Minibinder design against a Mycobacteroides abscessus Fis family regulator

The surface this binder covers, on a Fis family transcriptional regulator from Mycobacteroides abscessus, is mostly helical. It combines small alanines and larger hydrophobic side chains with several basic residues and adjoining loops.

Target sequence, possibly one domain of the protein: MNSAESEVAKVKAVINDESAAFTTRVAQASLSTALDVWLKRIARRQVTTTQRARLLRAIERGTAPETMDVQLLHSALLRAAGYDERAAAIAAIEAGATPRDLWTIWGVTPQAVSQRLRSHQRPDTKSATGHKQAAQQRNSSKRAK

Starting binder, 63 residues: SFMEEHRKAVVDIIRLVGEGDPNAEKVHNDKYARLMSIPGLSEKEKESVKSTFKQLYKLLFAD

Predicted structure:
């Protein structure tokens, strides 16, 4: 038996525990956690494990009717926990949320929402702009090299 | 470590609500009191705790 190998194994286990603790804290503010909170507190719905998994996947894709409400809540929970809420806010907007829905659930001014979302803003028009934006994005990536 | 305790407290409360823990509201109130009792907090830090926990309570318990 090698004490040095046992000690290395203990150090690796501690590092893995700390990494898991970080992952757990982020996951607890994740979309999955937001769905659980929404189901328990807002919708007050009981769903089977299979139904929950299907619902979570549909919300991730933005196709579920619940997407807007869950992503609005998700953005607010991330914000309260001090994490970046902008991706969840954009997902809510894409699912039909208004800026008013955001400042209401965040408890802030309309100007604060506008300022916050400017750095995450999607390109506007989708048909013609989509062609150009894809080309521009490709060029930007090439330039970053 | 005030910021780590602040963030951990919020995340723990969110988790408890998502799990349906009946003590989640008590834990919210206890963690608020503990954070506000940390010696040496600036007025900005105290206001941050108050503002955050007020909004969190509204999201998780008040309605």
């Amino acid at each position: 038996m090698n004490s040095a190998e046992s000690e290395v194994a203990k150090v690796k286990a501690v590092i893995n525990d700390e990494s898991a603790a970080f992952t757990t804290r982020v996951a607890q503010a994740s979309l999955s956690t937001a769905l659980d909170v929404w189901l328990k507190r807002i919708a007050r719905r009981q769903v089977t494990t299979t139904q929950r998994a299907r619902l979570l996947r549909a919300i991730e894709r933005g196709t579920a009717p619940e997407t807007m409400d869950v992503q609005l809540l998700h953005s607010a929970l991330l914000r309260a926990a001090g994490y970046d809420e902008r991706a969840a806010a954009i997902a809510a907007i894409e699912a039909g949320a208004t800026p008013r829905d955001l400042w209401t659930i965040w408890g802030v001014t309309p100007q604060a929402v506008s300022q916050r979302l400017r750095s995450h803003q999607r390109p506007d028009t989708k048909s013609a702009t989509g062609h150009k934006q894809a080309a521009q994005q490709r060029n930007s990536s090439k330039r970053a090299k | 470590s005030f910021m780590e305790e602040h963030r951990k407290a919020v995340v723990d409360i969110i988790r408890l609500v998502g799990e349906g823990d009946p003590n989640a509201e008590k834990v919210h109130n206890d963690k608020y009191a503990r954070l506000m009792s940390i010696p040496g907090l600036s007025e900005k830090e105290k206001e941050s705790v108050k503002s955050t926990f007020k909004q969190l309570y509204k999201l998780l318990f008040a309605d």

The binder meets this surface with its first and third helices. All structures and changes in binding described here are computed, not measured in the lab. Each variant is built on the best design so far, called the baseline, and compared with it. Substitutions are always in the binder.

1. Arg7Leu and Asp12Ile both alter helix 1. Arg7 hydrogen-bonds to the backbone of target Ala81 and lies against target Tyr83, while Asp12 has no regular partner. The variant comes out far behind in the prediction, with no reliable placement on the target. Leucine cannot make arginine's side-chain hydrogen bond, but either substitution could be responsible.

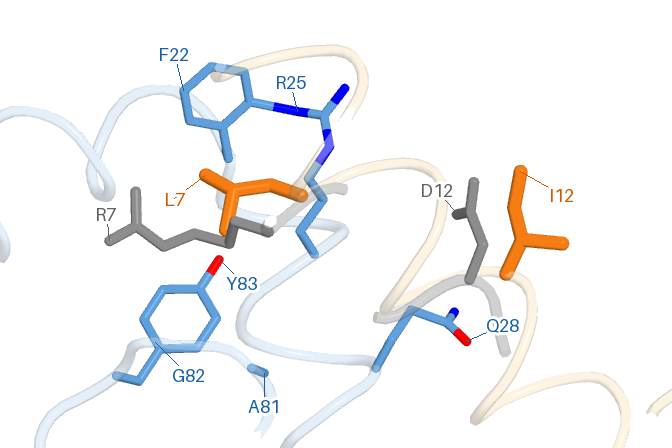
Arg7Leu and Asp12Ile near target Ala81, Gly82 and Tyr83, with old side chains in gray, new ones in orange and target residues in blue. In every panel, a dashed line is a polar contact in that particular model; the text follows the consensus of the predictions, so the two can differ.

2. Leu60Phe changes a helix 3 residue whose backbone hydrogen-bonds to target Arg41. Predicted binding is sharply reduced, and the binder's position becomes uncertain. Phenylalanine has the same backbone, so the likelier problem is fitting its larger, rigid ring.

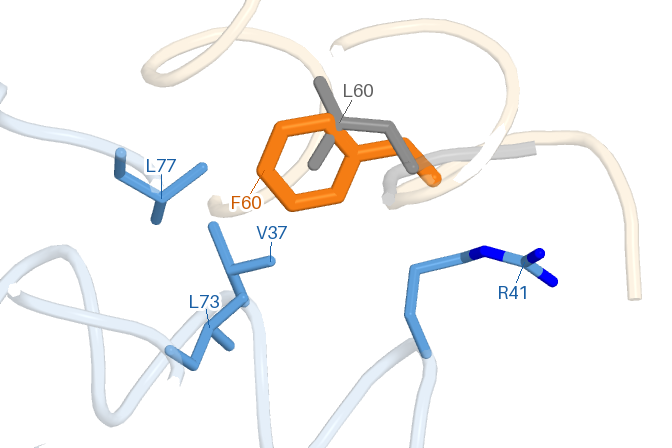
Leu60Phe with target Val37, Arg41, Leu73 and Leu77.

3. Ile14Gly removes a helix 1 side chain that rests against target Leu77. This variant falls far behind in the prediction and has no dependable docking arrangement. Glycine probably costs twice, giving up a hydrophobic contact and making the helix more flexible.

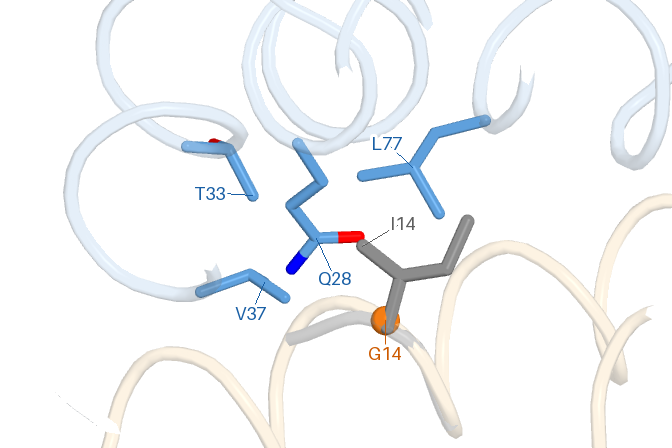
Ile14Gly with target Thr33, Val37 and Leu77.

4. Lys58Tyr and Leu60Tyr put two rings into helix 3. Lys58 only grazes target Thr104, and Leu60 has its backbone bond to target Arg41. Predicted binding drops steeply, with no convincing complex. The effects cannot be separated, though the result agrees with variant 2 in suggesting that position 60 accommodates rings poorly.

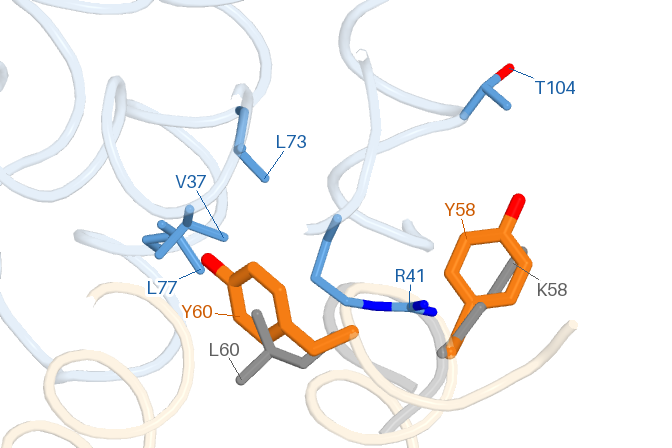
Lys58Tyr and Leu60Tyr with target Val37, Arg41, Leu77 and Thr104.

5. Glu19Lys reverses a helix 1 charge that brushes target Lys40, and Leu59Ala shortens a helix 3 side chain that sits against target Ala76 and Ile105. The pair comes out far behind in the prediction, without a settled binding position. Repulsion between the lysines, lost hydrophobic packing, or both could explain it.

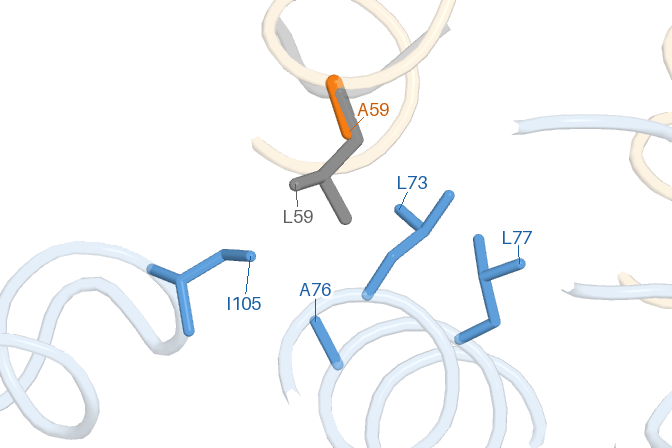
Leu59Ala with target Leu73, Ala76, Leu77 and Ile105.

6. Val11Ala trims a helix 1 residue in light contact with target Ala81 and Tyr83. Predicted binding is greatly reduced, and the binder cannot be placed with confidence. Such faint contacts hardly explain so large a loss.

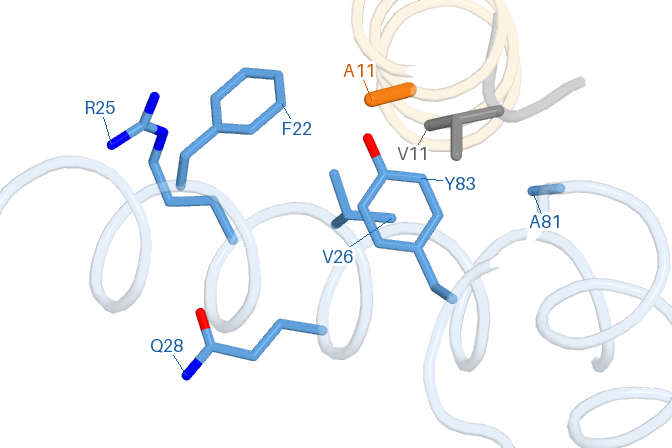
Val11Ala with target Phe22, Ala81 and Tyr83.

7. Glu19Tyr swaps the acid that brushes target Lys40 for an uncharged aromatic residue. Predicted binding is improved, and this becomes the baseline. Tyr19 touches Lys40 just as lightly, so the contacts offer no clear reason for the gain.

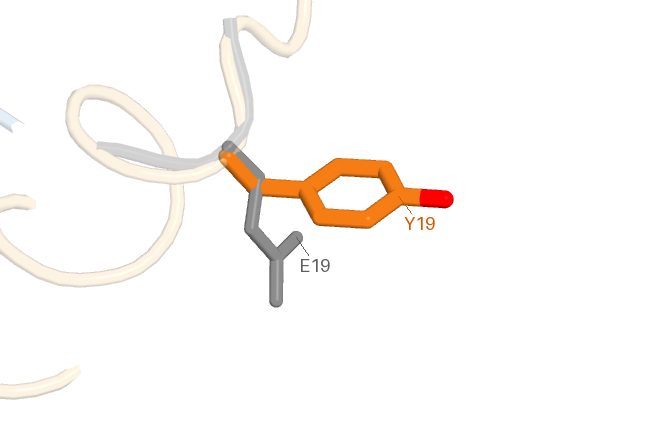
Glu19Tyr, with no target residue close enough to draw.

8. Gln55Asp alters a helix 3 residue that hydrogen-bonds to the backbone of target Ile105 and leans on target Trp106. The prediction puts it far behind, with no trustworthy docked structure. Aspartate is shorter and lacks glutamine's amide donor, so it probably cannot keep that bond.

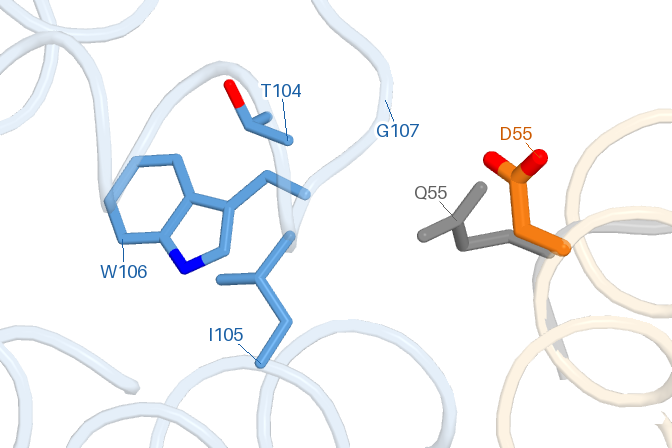
Gln55Asp with target Thr104, Ile105, Trp106 and Gly107.

9. Arg7Trp replaces the arginine, which in this baseline bonds to the backbone of target Gly82 and lies against target Tyr83. Predicted binding is much reduced. Trp7 contacts target Ala81 and Tyr83, and binder Ile14 picks up target Thr33, but the hydrogen bond is gone. Added packing apparently does not replace arginine's flexible, polar reach toward this loop.

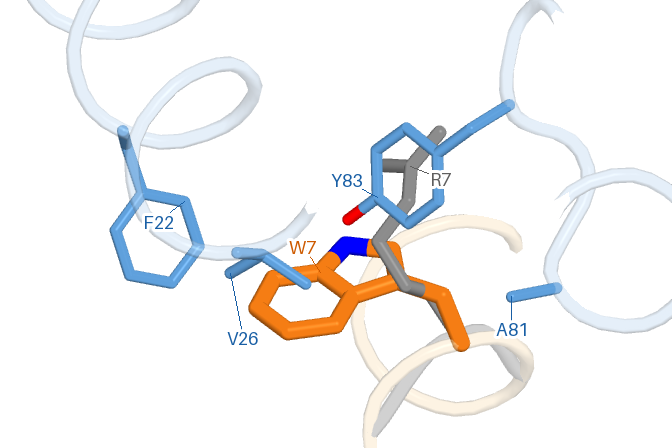
Arg7Trp with target Phe22, Val26, Ala81 and Tyr83.

10. Lys44Ala removes a charge from a helix 3 position with no regular target contact. The variant comes out far behind in the prediction. Ala44 makes no contact either, while binder Val17 loses its packing against target Arg41. The effect seems indirect, and its cause is unclear.

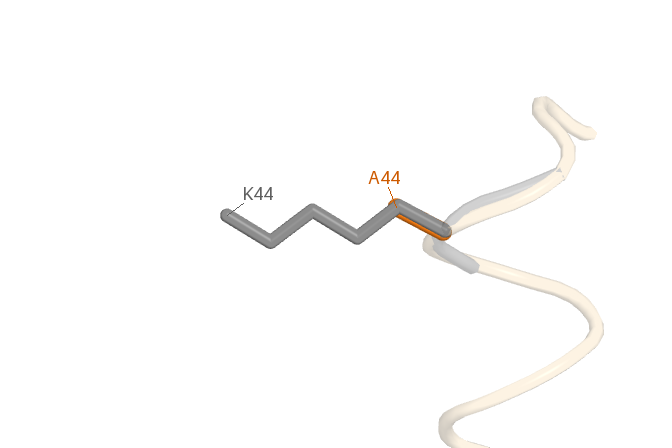
Lys44Ala, with no target residue within drawing range.

11. Ser51Arg puts a long, positive side chain on helix 3, where serine has no consistent partner on the target. Predicted binding falls heavily, and the model finds no reliable way to seat the binder. No lost contact at this position accounts for that.

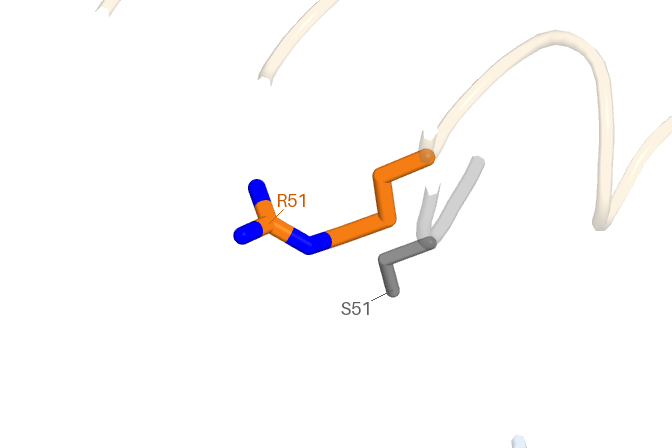
Ser51Arg, with no target residue near enough to show.

12. Phe61Asp changes a residue at the end of helix 3 that now only skims target Arg41. It finishes far behind in the prediction, and the docking is uncertain. An acid might be expected to suit arginine, but the phenylalanine may matter more for supporting the binder's own structure.

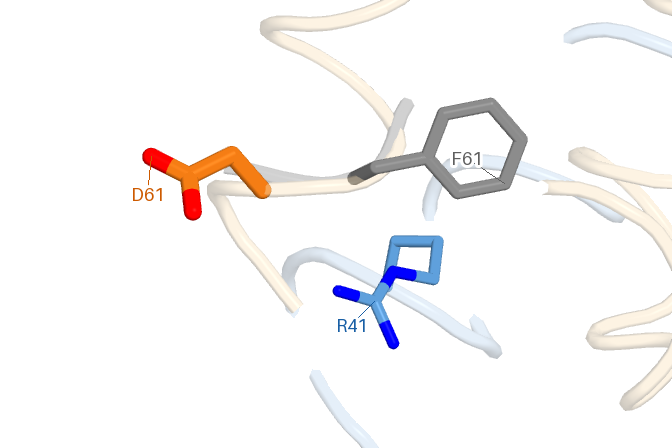
Phe61Asp with target Arg41.

13. Gln55Leu puts a hydrophobic side chain in place of the glutamine that bonds to target Ile105 and contacts Trp106. Predicted binding is strongly reduced. The binder shifts, leaving Leu55 in only glancing contact with target Ala76, Ala80, Ile105 and Trp106. Together with the aspartate result, this suggests the site needs glutamine's hydrogen-bonding amide.

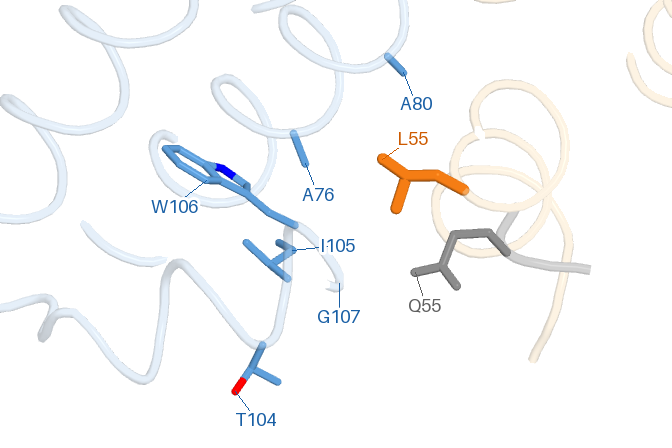
Gln55Leu with target Ala76, Ala80, Ile105 and Trp106.

14. Leu59Asn makes a polar residue of the leucine now nestled among target Leu73, Ala76 and Ile105. The variant lands far behind in the prediction, with no well-defined complex. Asparagine probably finds too few polar partners there. Like alanine in variant 5, it supplies much less hydrophobic surface than leucine.

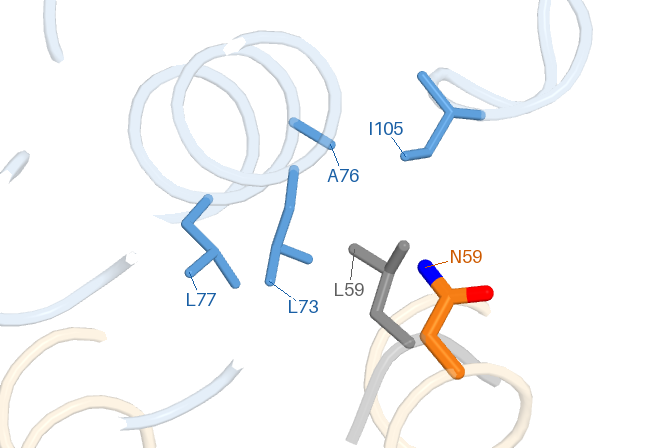
Leu59Asn with target Leu73, Ala76, Leu77 and Ile105.

15. Ile13Val in helix 1 and Ser48Tyr in helix 3 change two residues without regular target contacts. The pair comes out ahead in the prediction, and both carry forward. Val13 stays off the target, while Tyr48 lightly reaches target Arg79, Ala80 and Gly82, and binder Thr52 loses its packing against Ala80. The ring may extend the interface, but neither substitution is tested alone.

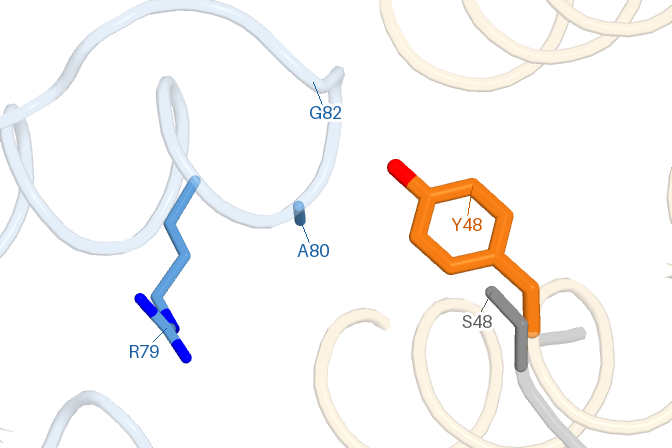
Ser48Tyr with target Arg79, Ala80 and Gly82.

16. Val10Ala shrinks a helix 1 side chain that sits against target Ala80 and Ala81. Predicted binding is improved, giving a new baseline. Ala10 keeps the Ala81 contact, and binder His6, Arg7 and Val11 gain packing against target Ala81, Gly82 and Tyr83, respectively. The smaller residue plausibly lets the helix settle closer. Arg7 also loses its hydrogen bonds to the Ala81 and Gly82 backbone, so those bonds alone may not explain the earlier preference for arginine.

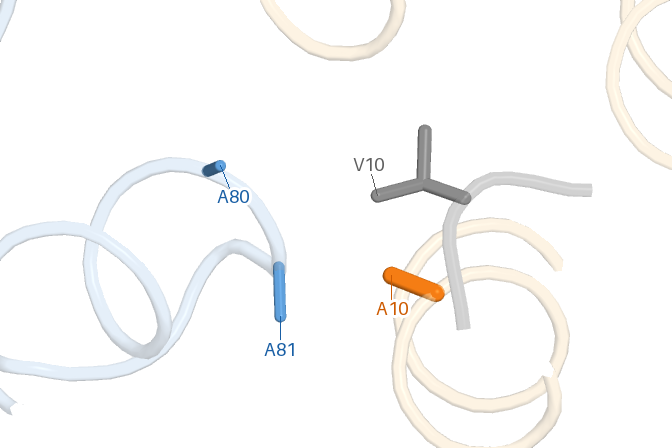
Val10Ala with target Ala80 and Ala81.

17. Glu45Gln and Ser51Arg make helix 3 more positive at two positions with no consistent target contact. Predicted binding is essentially unchanged, so the baseline stays. Gln45 remains away from the target, and Arg51 comes near target Arg79, a meeting of like charges with no evident net cost.

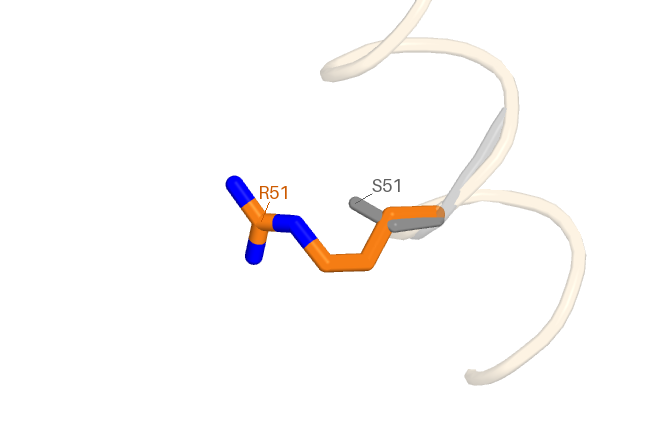
Ser51Arg in the double variant, with no target residue close enough to draw.

18. Ser51Arg alone replaces the same noncontacting serine. It comes out about level in the prediction and is not kept. Arg51 finds no regular target partner. The substitution that is so costly in variant 11 is thus tolerated after Ile13Val, Ser48Tyr and Val10Ala, suggesting that its effect depends on the rest of the design.

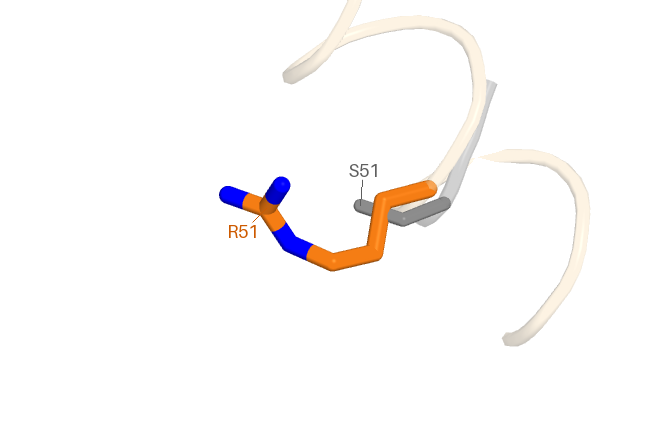
Ser51Arg alone, with no target residue in drawing range.

The best design overall is variant 16, carrying Val10Ala, Ile13Val, Glu19Tyr and Ser48Tyr. It comes out far ahead of the starting binder in the prediction, with a confidently modelled interface.

Final binder: SFMEEHRKAAVDVIRLVGYGDPNAEKVHNDKYARLMSIPGLSEKEKEYVKSTFKQLYKLLFAD

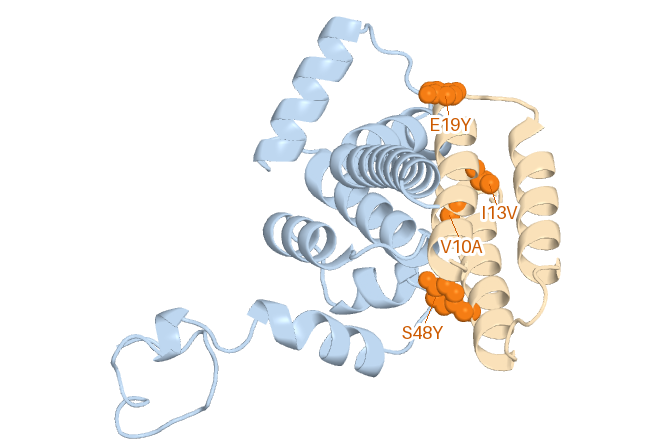
The final complex, with the target in pale blue, the binder in pale orange and side chains that differ from the start as orange spheres.

Against this target, the predictions favor a close hydrophobic fit bordered by hydrogen bonds. On binder helix 1, they favor a small alanine at position 10 against target Ala81, with Arg7 and Val11 against target Tyr83. In the final model, binder His6 bonds to the Ala81 backbone, and binder Ile14 and Val17 cover target Leu77 and Val37, respectively.

On helix 3, they favor glutamine at 55 for the backbone of target Ile105, and leucines at 59 and 60 for the patch formed by target Val37, Leu73, Ala76, Leu77 and Ile105. Binder Thr52 and Leu56 cover target Ala80. Target Arg41 holds the binder's tail through backbone bonds to residues 59, 60 and 62 and a salt bridge with Asp63.

At the binder's periphery, the predictions favor Tyr19, the Val13 and Tyr48 pair, and keeping Lys44 and Phe61, though the reasons are less clear. They argue against tryptophan at 7, shrinking 11 or 14, replacing the amide at 55, a polar residue at 59 and a ring at 60, and they show no benefit from arginine at 51.